The target is the bacterial ribonuclease P protein component.

Target sequence: MGKVTGRDRHASLLKRGLRIKKGPFEIIYLYEKTEIPCLAFAIPKKFGTAVQRNRIRRQCREAFRQVVRYDPKSIREGNYLIKIHSKPSEEFNLEIVLKEALNELFE

Starting nanobody, numbered sequentially along its chain: EVQLVESGGGLVQPGRSLTLSCAASGSTSPFRAAGWYRQAPGKQRELVAAIQARRTEYADSVKGRFTISRDNAKNSIYLQMNSLRPEDTALYYCARSLGSPYDPDYWGQGTQVTVSS

Predicted structure:
Amino acid sequence: MGKVTGRDRHASLLKRGLRIKKGPFEIIYLYEKTEIPCLAFAIPKKFGTAVQRNRIRRQCREAFRQVVRYDPKSIREGNYLIKIHSKPSEEFNLEIVLKEALNELFE
Amino acid sequence: EVQLVESGGGLVQPGRSLTLSCAASGSTSPFRAAGWYRQAPGKQRELVAAIQARRTEYADSVKGRFTISRDNAKNSIYLQMNSLRPEDTALYYCARSLGSPYDPDYWGQGTQVTVSS
Repeated sequence: MGKVTGRDRHASLLKRGLRIKKGPFEIIYLYEKTEIPCLAFAIPKKFGTAVQRNRIRRQCREAFRQVVRYDPKSIREGNYLIKIHSKPSEEFNLEIVLKEALNELFE
Repeated sequence: EVQLVESGGGLVQPGRSLTLSCAASGSTSPFRAAGWYRQAPGKQRELVAAIQARRTEYADSVKGRFTISRDNAKNSIYLQMNSLRPEDTALYYCARSLGSPYDPDYWGQGTQVTVSS
């Protein structure tokens, strides 16, 4: 998994990206020839502690890695911004929701 | 490089129907959205209908009258326009987007639709 780098890429992603909202998450995608999926995160401090925000980042990266391993065609190269709009409950399954959002992006 | 070619425009009477077609040549695999846009004389180009994965969007002025559809095997999108009105008169464009349909990356040349008695 790559990182989204550069101010222009972040700005383009926010301005031009295709947005899919699923519960507390929004995934924003913009195609670019990157050879691998590149990730960025927007997790406001008011929706979690630093520990909670880092856990969410790890869970998202692991979910993307699992989708690539099981079905490489379902995750495309390009830039992804994963935004969190509200704090998920402890019983919320981030991986399932993320996989559903990714499937909707590329169906 | 993708090329987009619209067809199906013409002169029709109010209340009648037209189907617009847009064929793409070249690879469309990087595009996440496609749509139909129109520009009436003296006005800005506006989104009419967009399709992305399982979702469609329509301008309020055409909801219930226009339907966008896609045929991936023919690499084409369509706009079924029913109950046409004089205010639907415009040059109609198809476009494809790498992301949001509100900022398309590739445009066709357009096909004229004229609705008058």

Every structure and binding outcome here is a computer prediction, not a measurement.

## Candidate 1: Arg54Lys

Problem: The starting nanobody is the first baseline. It has no reliable pose on the target, so Arg54 in CDR2 has no assignable contacts. What happens to binding in the Arg54Lys variant?

Solution: It likely stays put, and the baseline is unchanged. Exchanging one long, positive side chain for another leaves the pose unresolved.

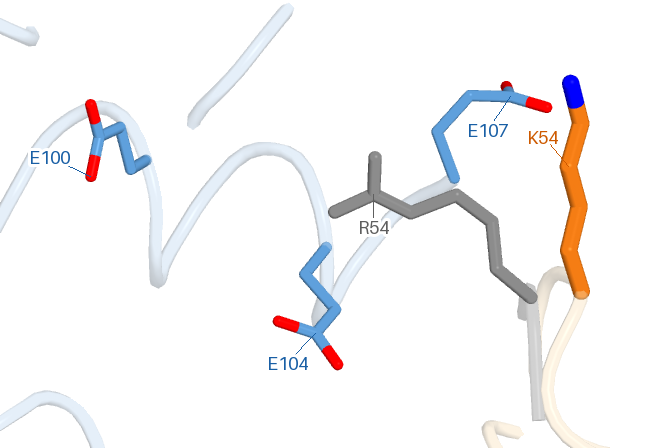
Arg54Lys with target Glu100, Glu104 and Glu107, showing the old side chain in gray, the new one in orange and target residues in blue. Dashes in these pictures mark polar contacts in a single prediction; only those that persist from model to model count as bonds in the text.

## Candidate 2: Ala53Tyr

Problem: Ala53, also in CDR2, has no defined partners either. Is the interaction likely to be reinforced by Ala53Tyr?

Solution: No, it is likely undermined, so alanine stays. The ring may be too bulky here, but neither design is placed well enough for contacts to explain the result.

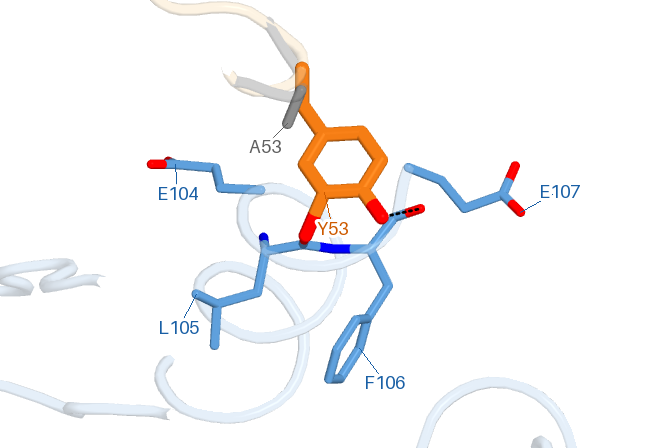
Ala53Tyr with target Glu104, Leu105, Phe106 and Glu107.

## Candidate 3: Asp103Tyr

Problem: Asp103 is an acidic CDR3 residue whose contacts are likewise uncertain. True or false: the Asp103Tyr variant would outperform the baseline in binding the target.

Solution: True, it is predicted to do so by a wide margin, and it becomes the baseline. The nanobody now adopts a defined pose, with Tyr103 resting against target Lys15 and Arg16. These long, positive side chains plausibly suit an aromatic ring, which can lie along their hydrocarbon stems.

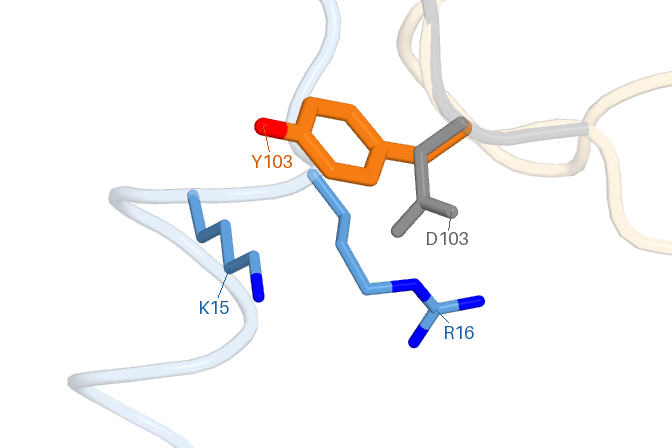
Asp103Tyr with target Lys15 and Arg16.

## Candidate 4: Gly99Met

Problem: Gly99 in CDR3 grazes target Arg16, Gly17, Leu18, Tyr29 and Leu30. What happens to binding with Gly99Met?

Solution: It likely drops sharply, and glycine is kept. The variant has no dependable pose. The loop probably runs so close to the target here that a methionine side chain has nowhere to go.

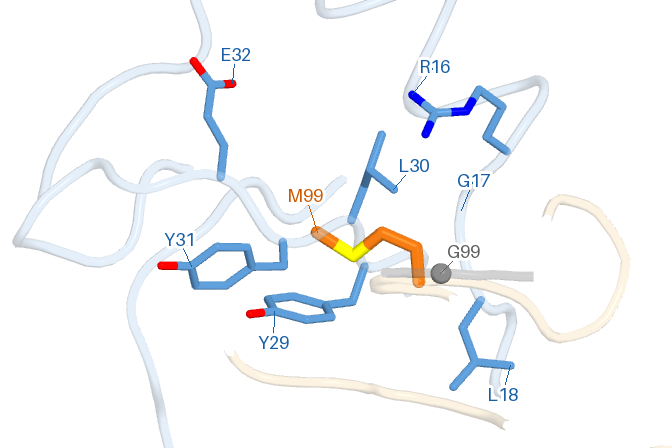
Gly99Met laid onto the baseline pose, with target Arg16 to Leu18 and Tyr29 to Glu32.

## Candidate 5: Arg32Asn + Arg55Ile

Problem: Arg32 in CDR1 lies against target Leu18, Tyr29 and Phe106, hydrogen-bonds to the backbone of target Leu105, and sits near the like charge of target Arg76. Arg55 in CDR2 hydrogen-bonds to the backbone of target Arg19. Is Arg32Asn + Arg55Ile likely to reinforce the interaction?

Solution: No, it likely undermines it, so both arginines remain. Asn32 keeps only target Tyr29 and Phe106, Ile55 just brushes target Glu104, and binder Ala53 switches from target Glu104 to Glu107. Lost hydrogen bonds and packing may outweigh any relief from repulsion, though neither mutation can be blamed alone.

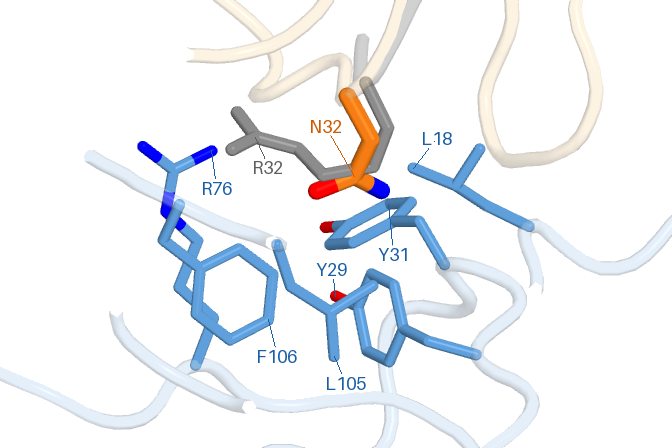
Arg32Asn with target Leu18, Tyr29, Arg76, Leu105 and Phe106.

## Candidate 6: Ser29Asp + Asp105Phe

Problem: Ser29 in CDR1 lightly touches target Arg76, while Asp105 in CDR3 forms a salt bridge with target Arg16. True or false: Ser29Asp + Asp105Phe would outperform the baseline.

Solution: False, the two are predicted to roughly tie, and the baseline stands. Asp29 grazes target Tyr31, and Phe105 finds no lasting partner. The pose shifts: binder Arg32 loses its contact with target Leu18 and its bond to Leu105, while binder Ala53 trades target Glu104 for Phe106. Binder Gln52 gains hydrogen bonds to the backbone of target Glu104 and Leu105, which may offset the losses.

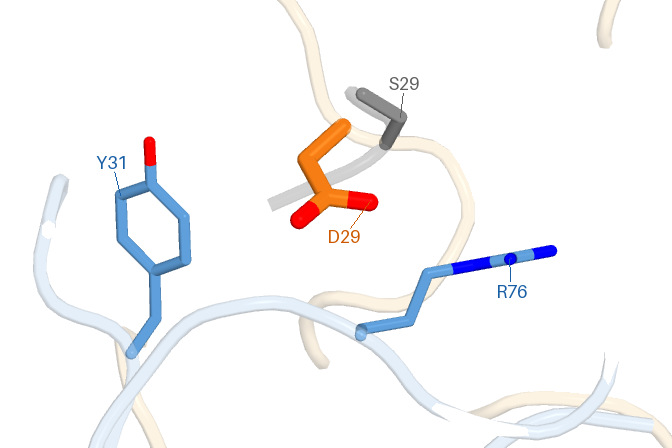
Ser29Asp with target Tyr31 and Arg76.

## Candidate 7: Ala53Val

Problem: Ala53 in CDR2 rests against target Glu104. What happens to binding in the Ala53Val variant?

Solution: It likely goes up, making this the new baseline. Val53 meets target Leu105, Phe106 and Glu107. Binder Arg32 is no longer close to target Arg76, although binder Arg54 loses a salt bridge with target Glu107. Added hydrophobic contact and less repulsion probably outweigh that cost.

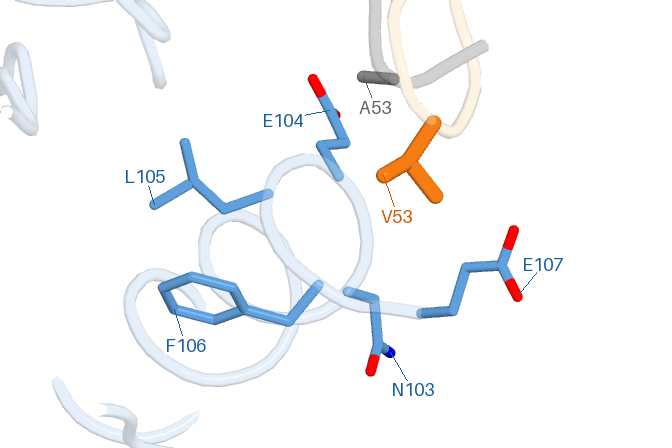
Ala53Val with target Asn103 through Glu107.

## Candidate 8: Arg54Ile

Problem: Binder Arg54 now contacts target Asn103 and Glu104 and hydrogen-bonds to the backbone of the former. Is the interaction likely to be reinforced by Arg54Ile?

Solution: No, it is likely much weakened, so arginine stays. Ile54 retains only the contact with target Glu104. Its side chain cannot donate a hydrogen bond, which may be what this position needs. The earlier tie with lysine fits that reading, though it came without a settled pose.

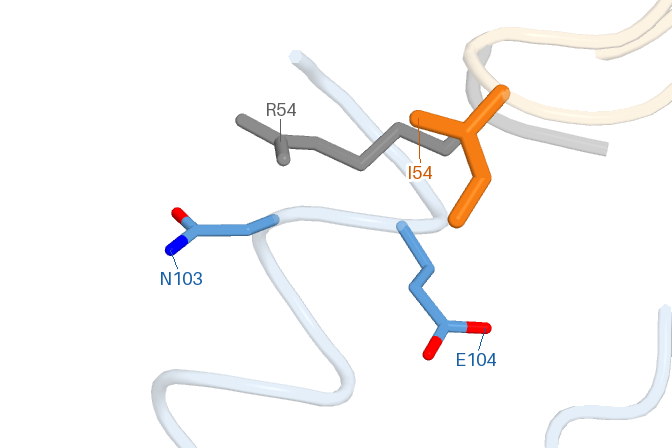
Arg54Ile with target Asn103 and Glu104.

## Candidate 9: Pro30Val

Problem: Pro30 in CDR1 sits against target Tyr31. True or false: Pro30Val would bind better than the baseline.

Solution: False, predicted binding is about equal, and proline is retained. Val30 touches the same tyrosine, suggesting that either compact, nonpolar side chain can serve.

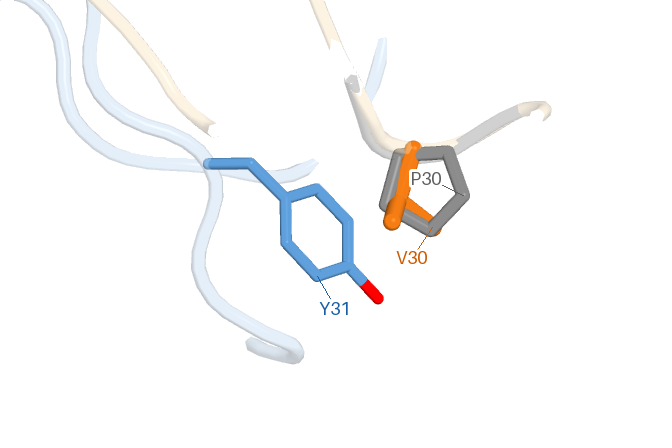
Pro30Val with target Tyr31.

## Candidate 10: Leu98Gln

Problem: Leu98 in CDR3 packs against target Tyr31, and their backbones share a hydrogen bond. What happens to binding with Leu98Gln?

Solution: It likely falls steeply, so leucine stays. The nanobody can no longer be placed reliably. Glutamine could in principle make the same backbone bond, so the loss probably reflects leucine's nonpolar fit against the ring.

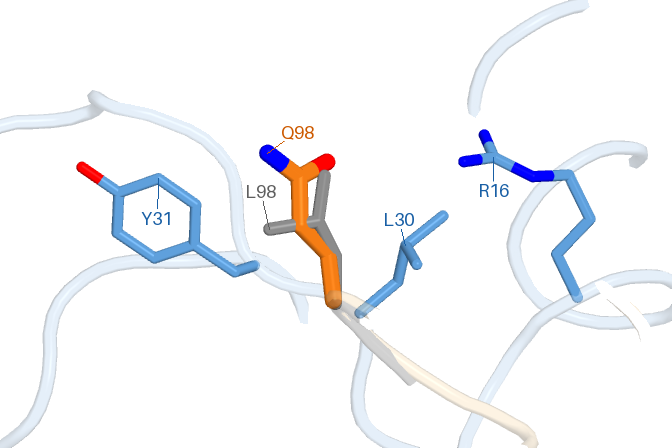
Leu98Gln with target Arg16, Leu30 and Tyr31.

## Candidate 11: Pro30Phe

Problem: Binder Pro30 still leans on target Tyr31. Is Pro30Phe likely to strengthen the interaction?

Solution: No, it likely weakens it greatly, and the baseline holds. Phe30 still meets target Tyr31, and binder Arg54 even regains its salt bridge with target Glu107. The contacts do not explain this drop.

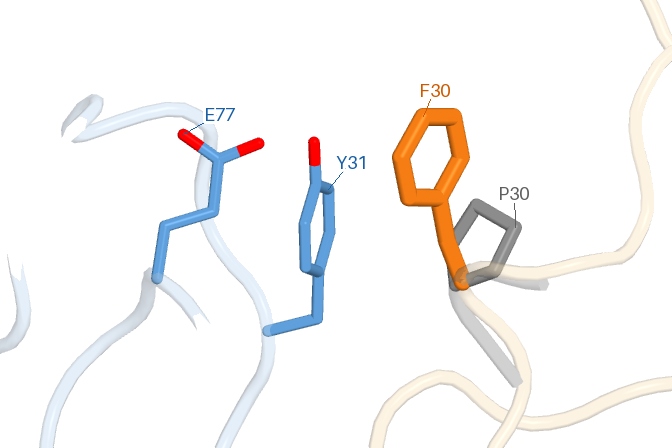
Pro30Phe with target Tyr31 and Glu77.

## Candidate 12: Gly99Phe

Problem: Binder Gly99 skims target Arg16 to Leu18, along with Tyr29 and Leu30. True or false: Gly99Phe would outperform the baseline.

Solution: False, it is expected to bind far less well, and it is set aside. As with methionine, the pose becomes uncertain. Although several neighbors are hydrophobic, there seems to be no room among them for a large side chain.

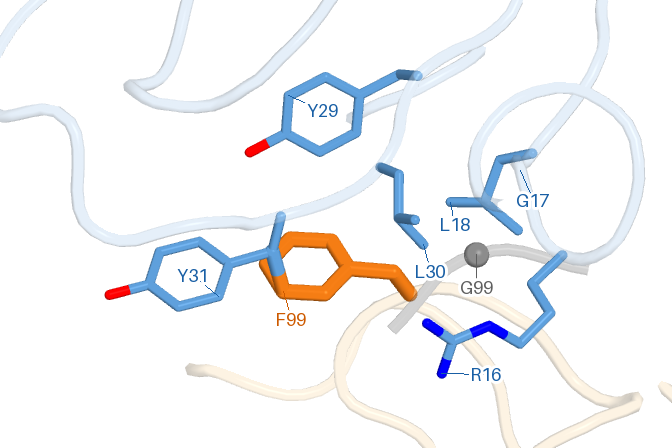
Gly99Phe with target Arg16 to Leu18 and Tyr29 to Tyr31.

## Candidate 13: Ser100Trp

Problem: Ser100 in CDR3 makes a backbone-to-backbone hydrogen bond with target Arg16. What happens to binding in the Ser100Trp variant?

Solution: It likely goes down a long way, so serine remains. No trustworthy pose emerges. Tryptophan's bulk may keep the two backbones from approaching closely enough to pair.

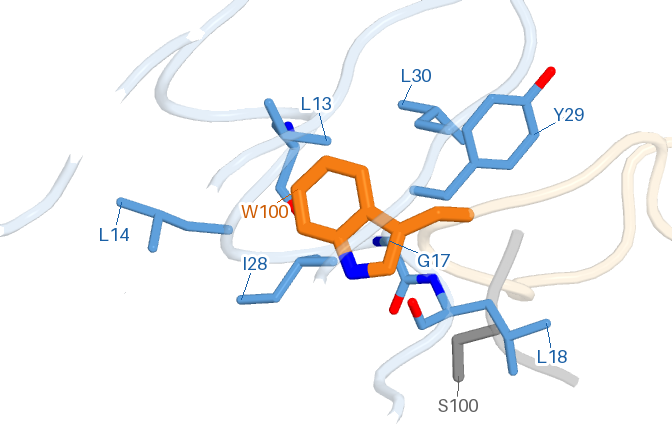
Ser100Trp laid onto the baseline pose, with target Leu13, Leu14, Gly17, Leu18 and Ile28 to Leu30.

## Candidate 14: Pro30Tyr + Val53Ala

Problem: Binder Pro30 contacts target Tyr31, and binder Val53 contacts target Leu105, Phe106 and Glu107. Is the interaction likely to be reinforced by Pro30Tyr + Val53Ala?

Solution: No, it is likely undermined, and neither mutation is kept. Tyr30 stays against target Tyr31, Ala53 falls back to target Glu104, and binder Ser100 adds contact with target Arg16. Either mutation could contribute, since alanine trailed valine earlier and another aromatic residue at position 30 fared poorly.

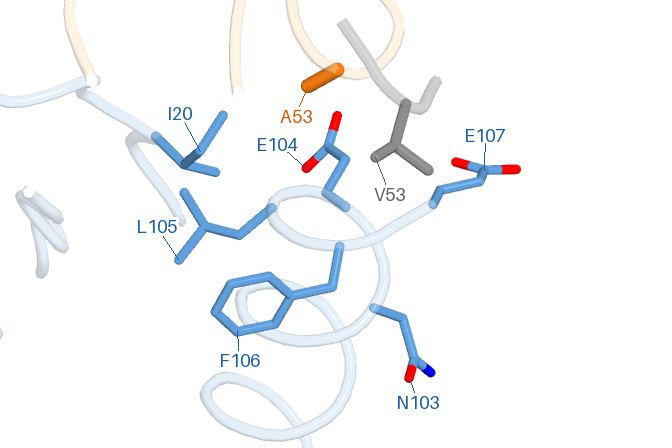
Val53Ala with target Ile20 and Asn103 through Glu107.

## Candidate 15: Arg32Ile + Val53Gly

Problem: Binder Arg32 touches target Tyr29 and Phe106 and hydrogen-bonds to the backbone of target Leu105. Binder Val53 lies against target Leu105 to Glu107. True or false: Arg32Ile + Val53Gly would outperform the baseline.

Solution: True, it is predicted to bind better, and both mutations enter the baseline. Ile32 nestles against target Leu18, Tyr29 and Phe106, while Gly53 only grazes target Glu107. Binder Gln52 gains hydrogen bonds to the backbone of target Glu104 and Leu105, and binder Arg54 stops packing against that glutamate. Isoleucine plausibly suits the hydrophobic patch, and glycine may let CDR2 settle closer, but their contributions cannot be separated.

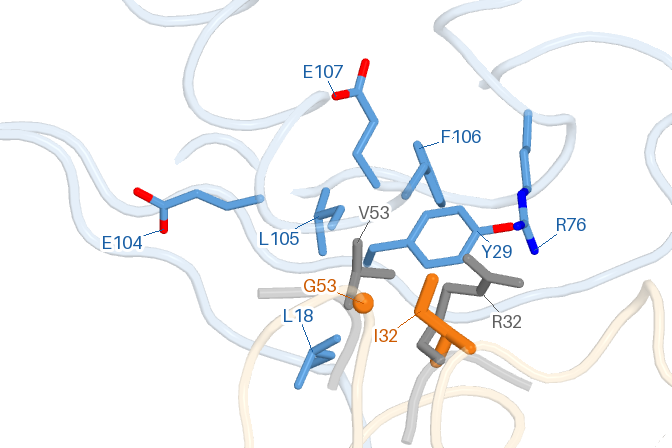
Arg32Ile + Val53Gly with target Leu18, Tyr29, Arg76 and Glu104 through Glu107.

## Candidate 16: Ile32Leu + Leu98Gly

Problem: Binder Ile32 covers target Leu18, Tyr29 and Phe106, while binder Leu98 holds target Tyr31 through packing and a backbone hydrogen bond. What happens to binding with Ile32Leu + Leu98Gly?

Solution: It likely goes down, leaving the baseline in place. Leu32 keeps the same partners and adds target Leu105. Gly98 preserves the backbone bond but loses the packing. That loss is a plausible cause, although the paired mutations leave this unproven.

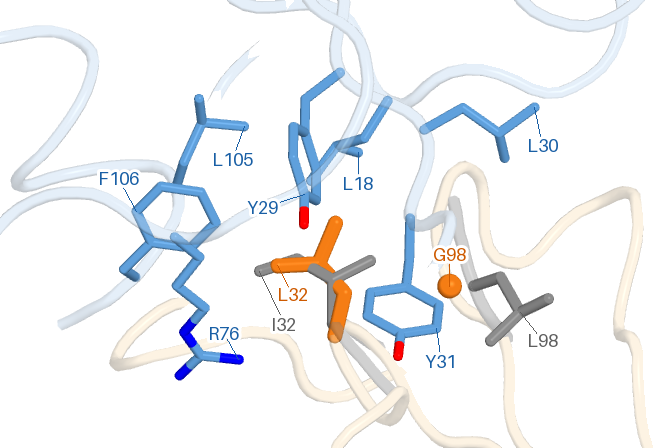
Ile32Leu + Leu98Gly with target Leu18, Tyr29, Tyr31, Leu105 and Phe106.

## Candidate 17: Gly53Val + Tyr103Gln

Problem: Binder Gly53 brushes target Glu107, and binder Tyr103 lies along target Lys15 and Arg16. Is Gly53Val + Tyr103Gln likely to reinforce the interaction?

Solution: No, it likely undermines it severely, and the pair is dropped. Val53 contacts target Phe106 and Glu107, while Gln103 keeps only target Arg16. Binder Ile32 loses target Leu18, and binder Gln52 loses its bonds to the target backbone. Removing the ring and displacing CDR2 may both matter.

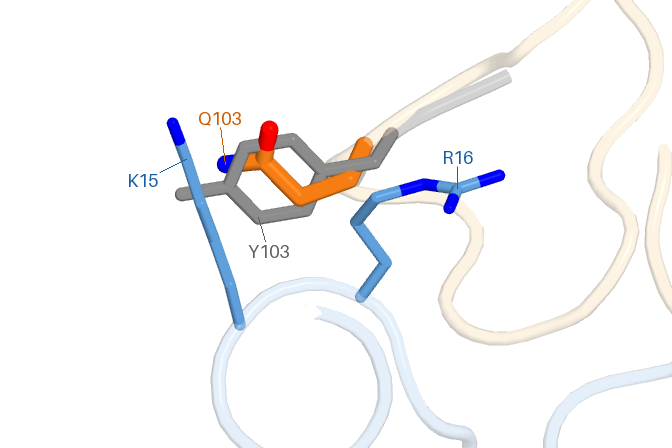
Tyr103Gln with target Lys15 and Arg16.

## Candidate 18: Tyr103Phe

Problem: Tyr103Phe removes the hydroxyl from the binder ring that contacts target Lys15 and Arg16. True or false: this variant would outperform the baseline.

Solution: False, the two are expected to bind about equally, so tyrosine stays. Phe103 keeps both partners, suggesting that the ring matters more than its hydroxyl.

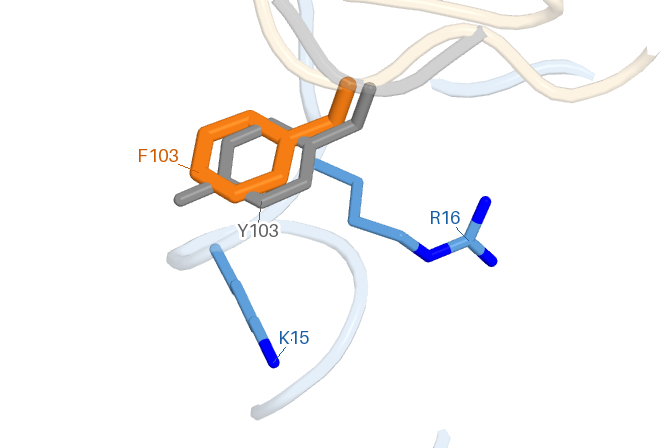
Tyr103Phe with target Lys15 and Arg16.

## What this target wants

The best design is candidate 15, which carries Arg32Ile + Ala53Gly + Asp103Tyr relative to the start. It is predicted to bind far better than the starting nanobody, with a confidently modelled interface.

Final sequence: EVQLVESGGGLVQPGRSLTLSCAASGSTSPFIAAGWYRQAPGKQRELVAAIQGRRTEYADSVKGRFTISRDNAKNSIYLQMNSLRPEDTALYYCARSLGSPYYPDYWGQGTQVTVSS

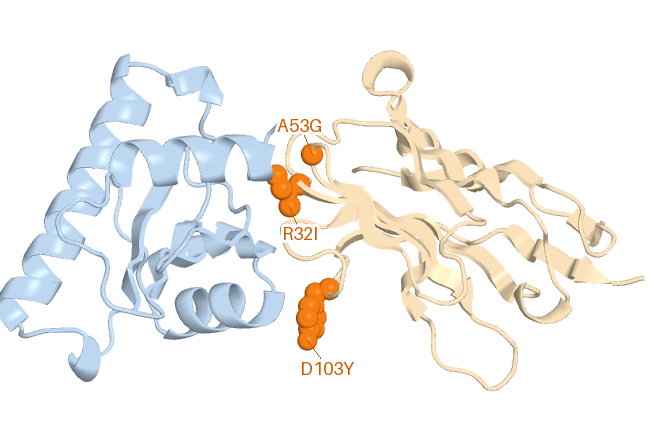
The final complex, with the target in pale blue, the binder in pale orange and side chains that differ from the start as orange spheres.

In CDR3, the predictions favor an aromatic ring at position 103 against target Lys15 and Arg16, and leucine at 98 against target Tyr31. Small residues at 99 and 100 appear to let the loop hydrogen-bond to the target backbone at Arg16 and Tyr31. Binder Asp105 adds a salt bridge to target Arg16, although one double mutant tied without it.

In CDR1, they favor compact, nonpolar side chains: proline or valine at 30 for target Tyr31, and isoleucine at 32 for target Leu18, Tyr29 and Phe106. That isoleucine is favored together with glycine at 53 in CDR2, whereas valine beats alanine at 53 when position 32 is arginine.

Elsewhere in CDR2, the favored design uses long polar side chains. Gln52 touches target Leu18 and bonds to the backbone of target Glu104 and Leu105. Arg54 rests against target Glu107 and pairs with it backbone to backbone, while Arg55 forms a salt bridge with target Glu104.

The predictions argue against bulky residues at binder positions 99 and 100, aromatic rings at 30, glutamine at 98, isoleucine at 54 and giving up the ring at 103.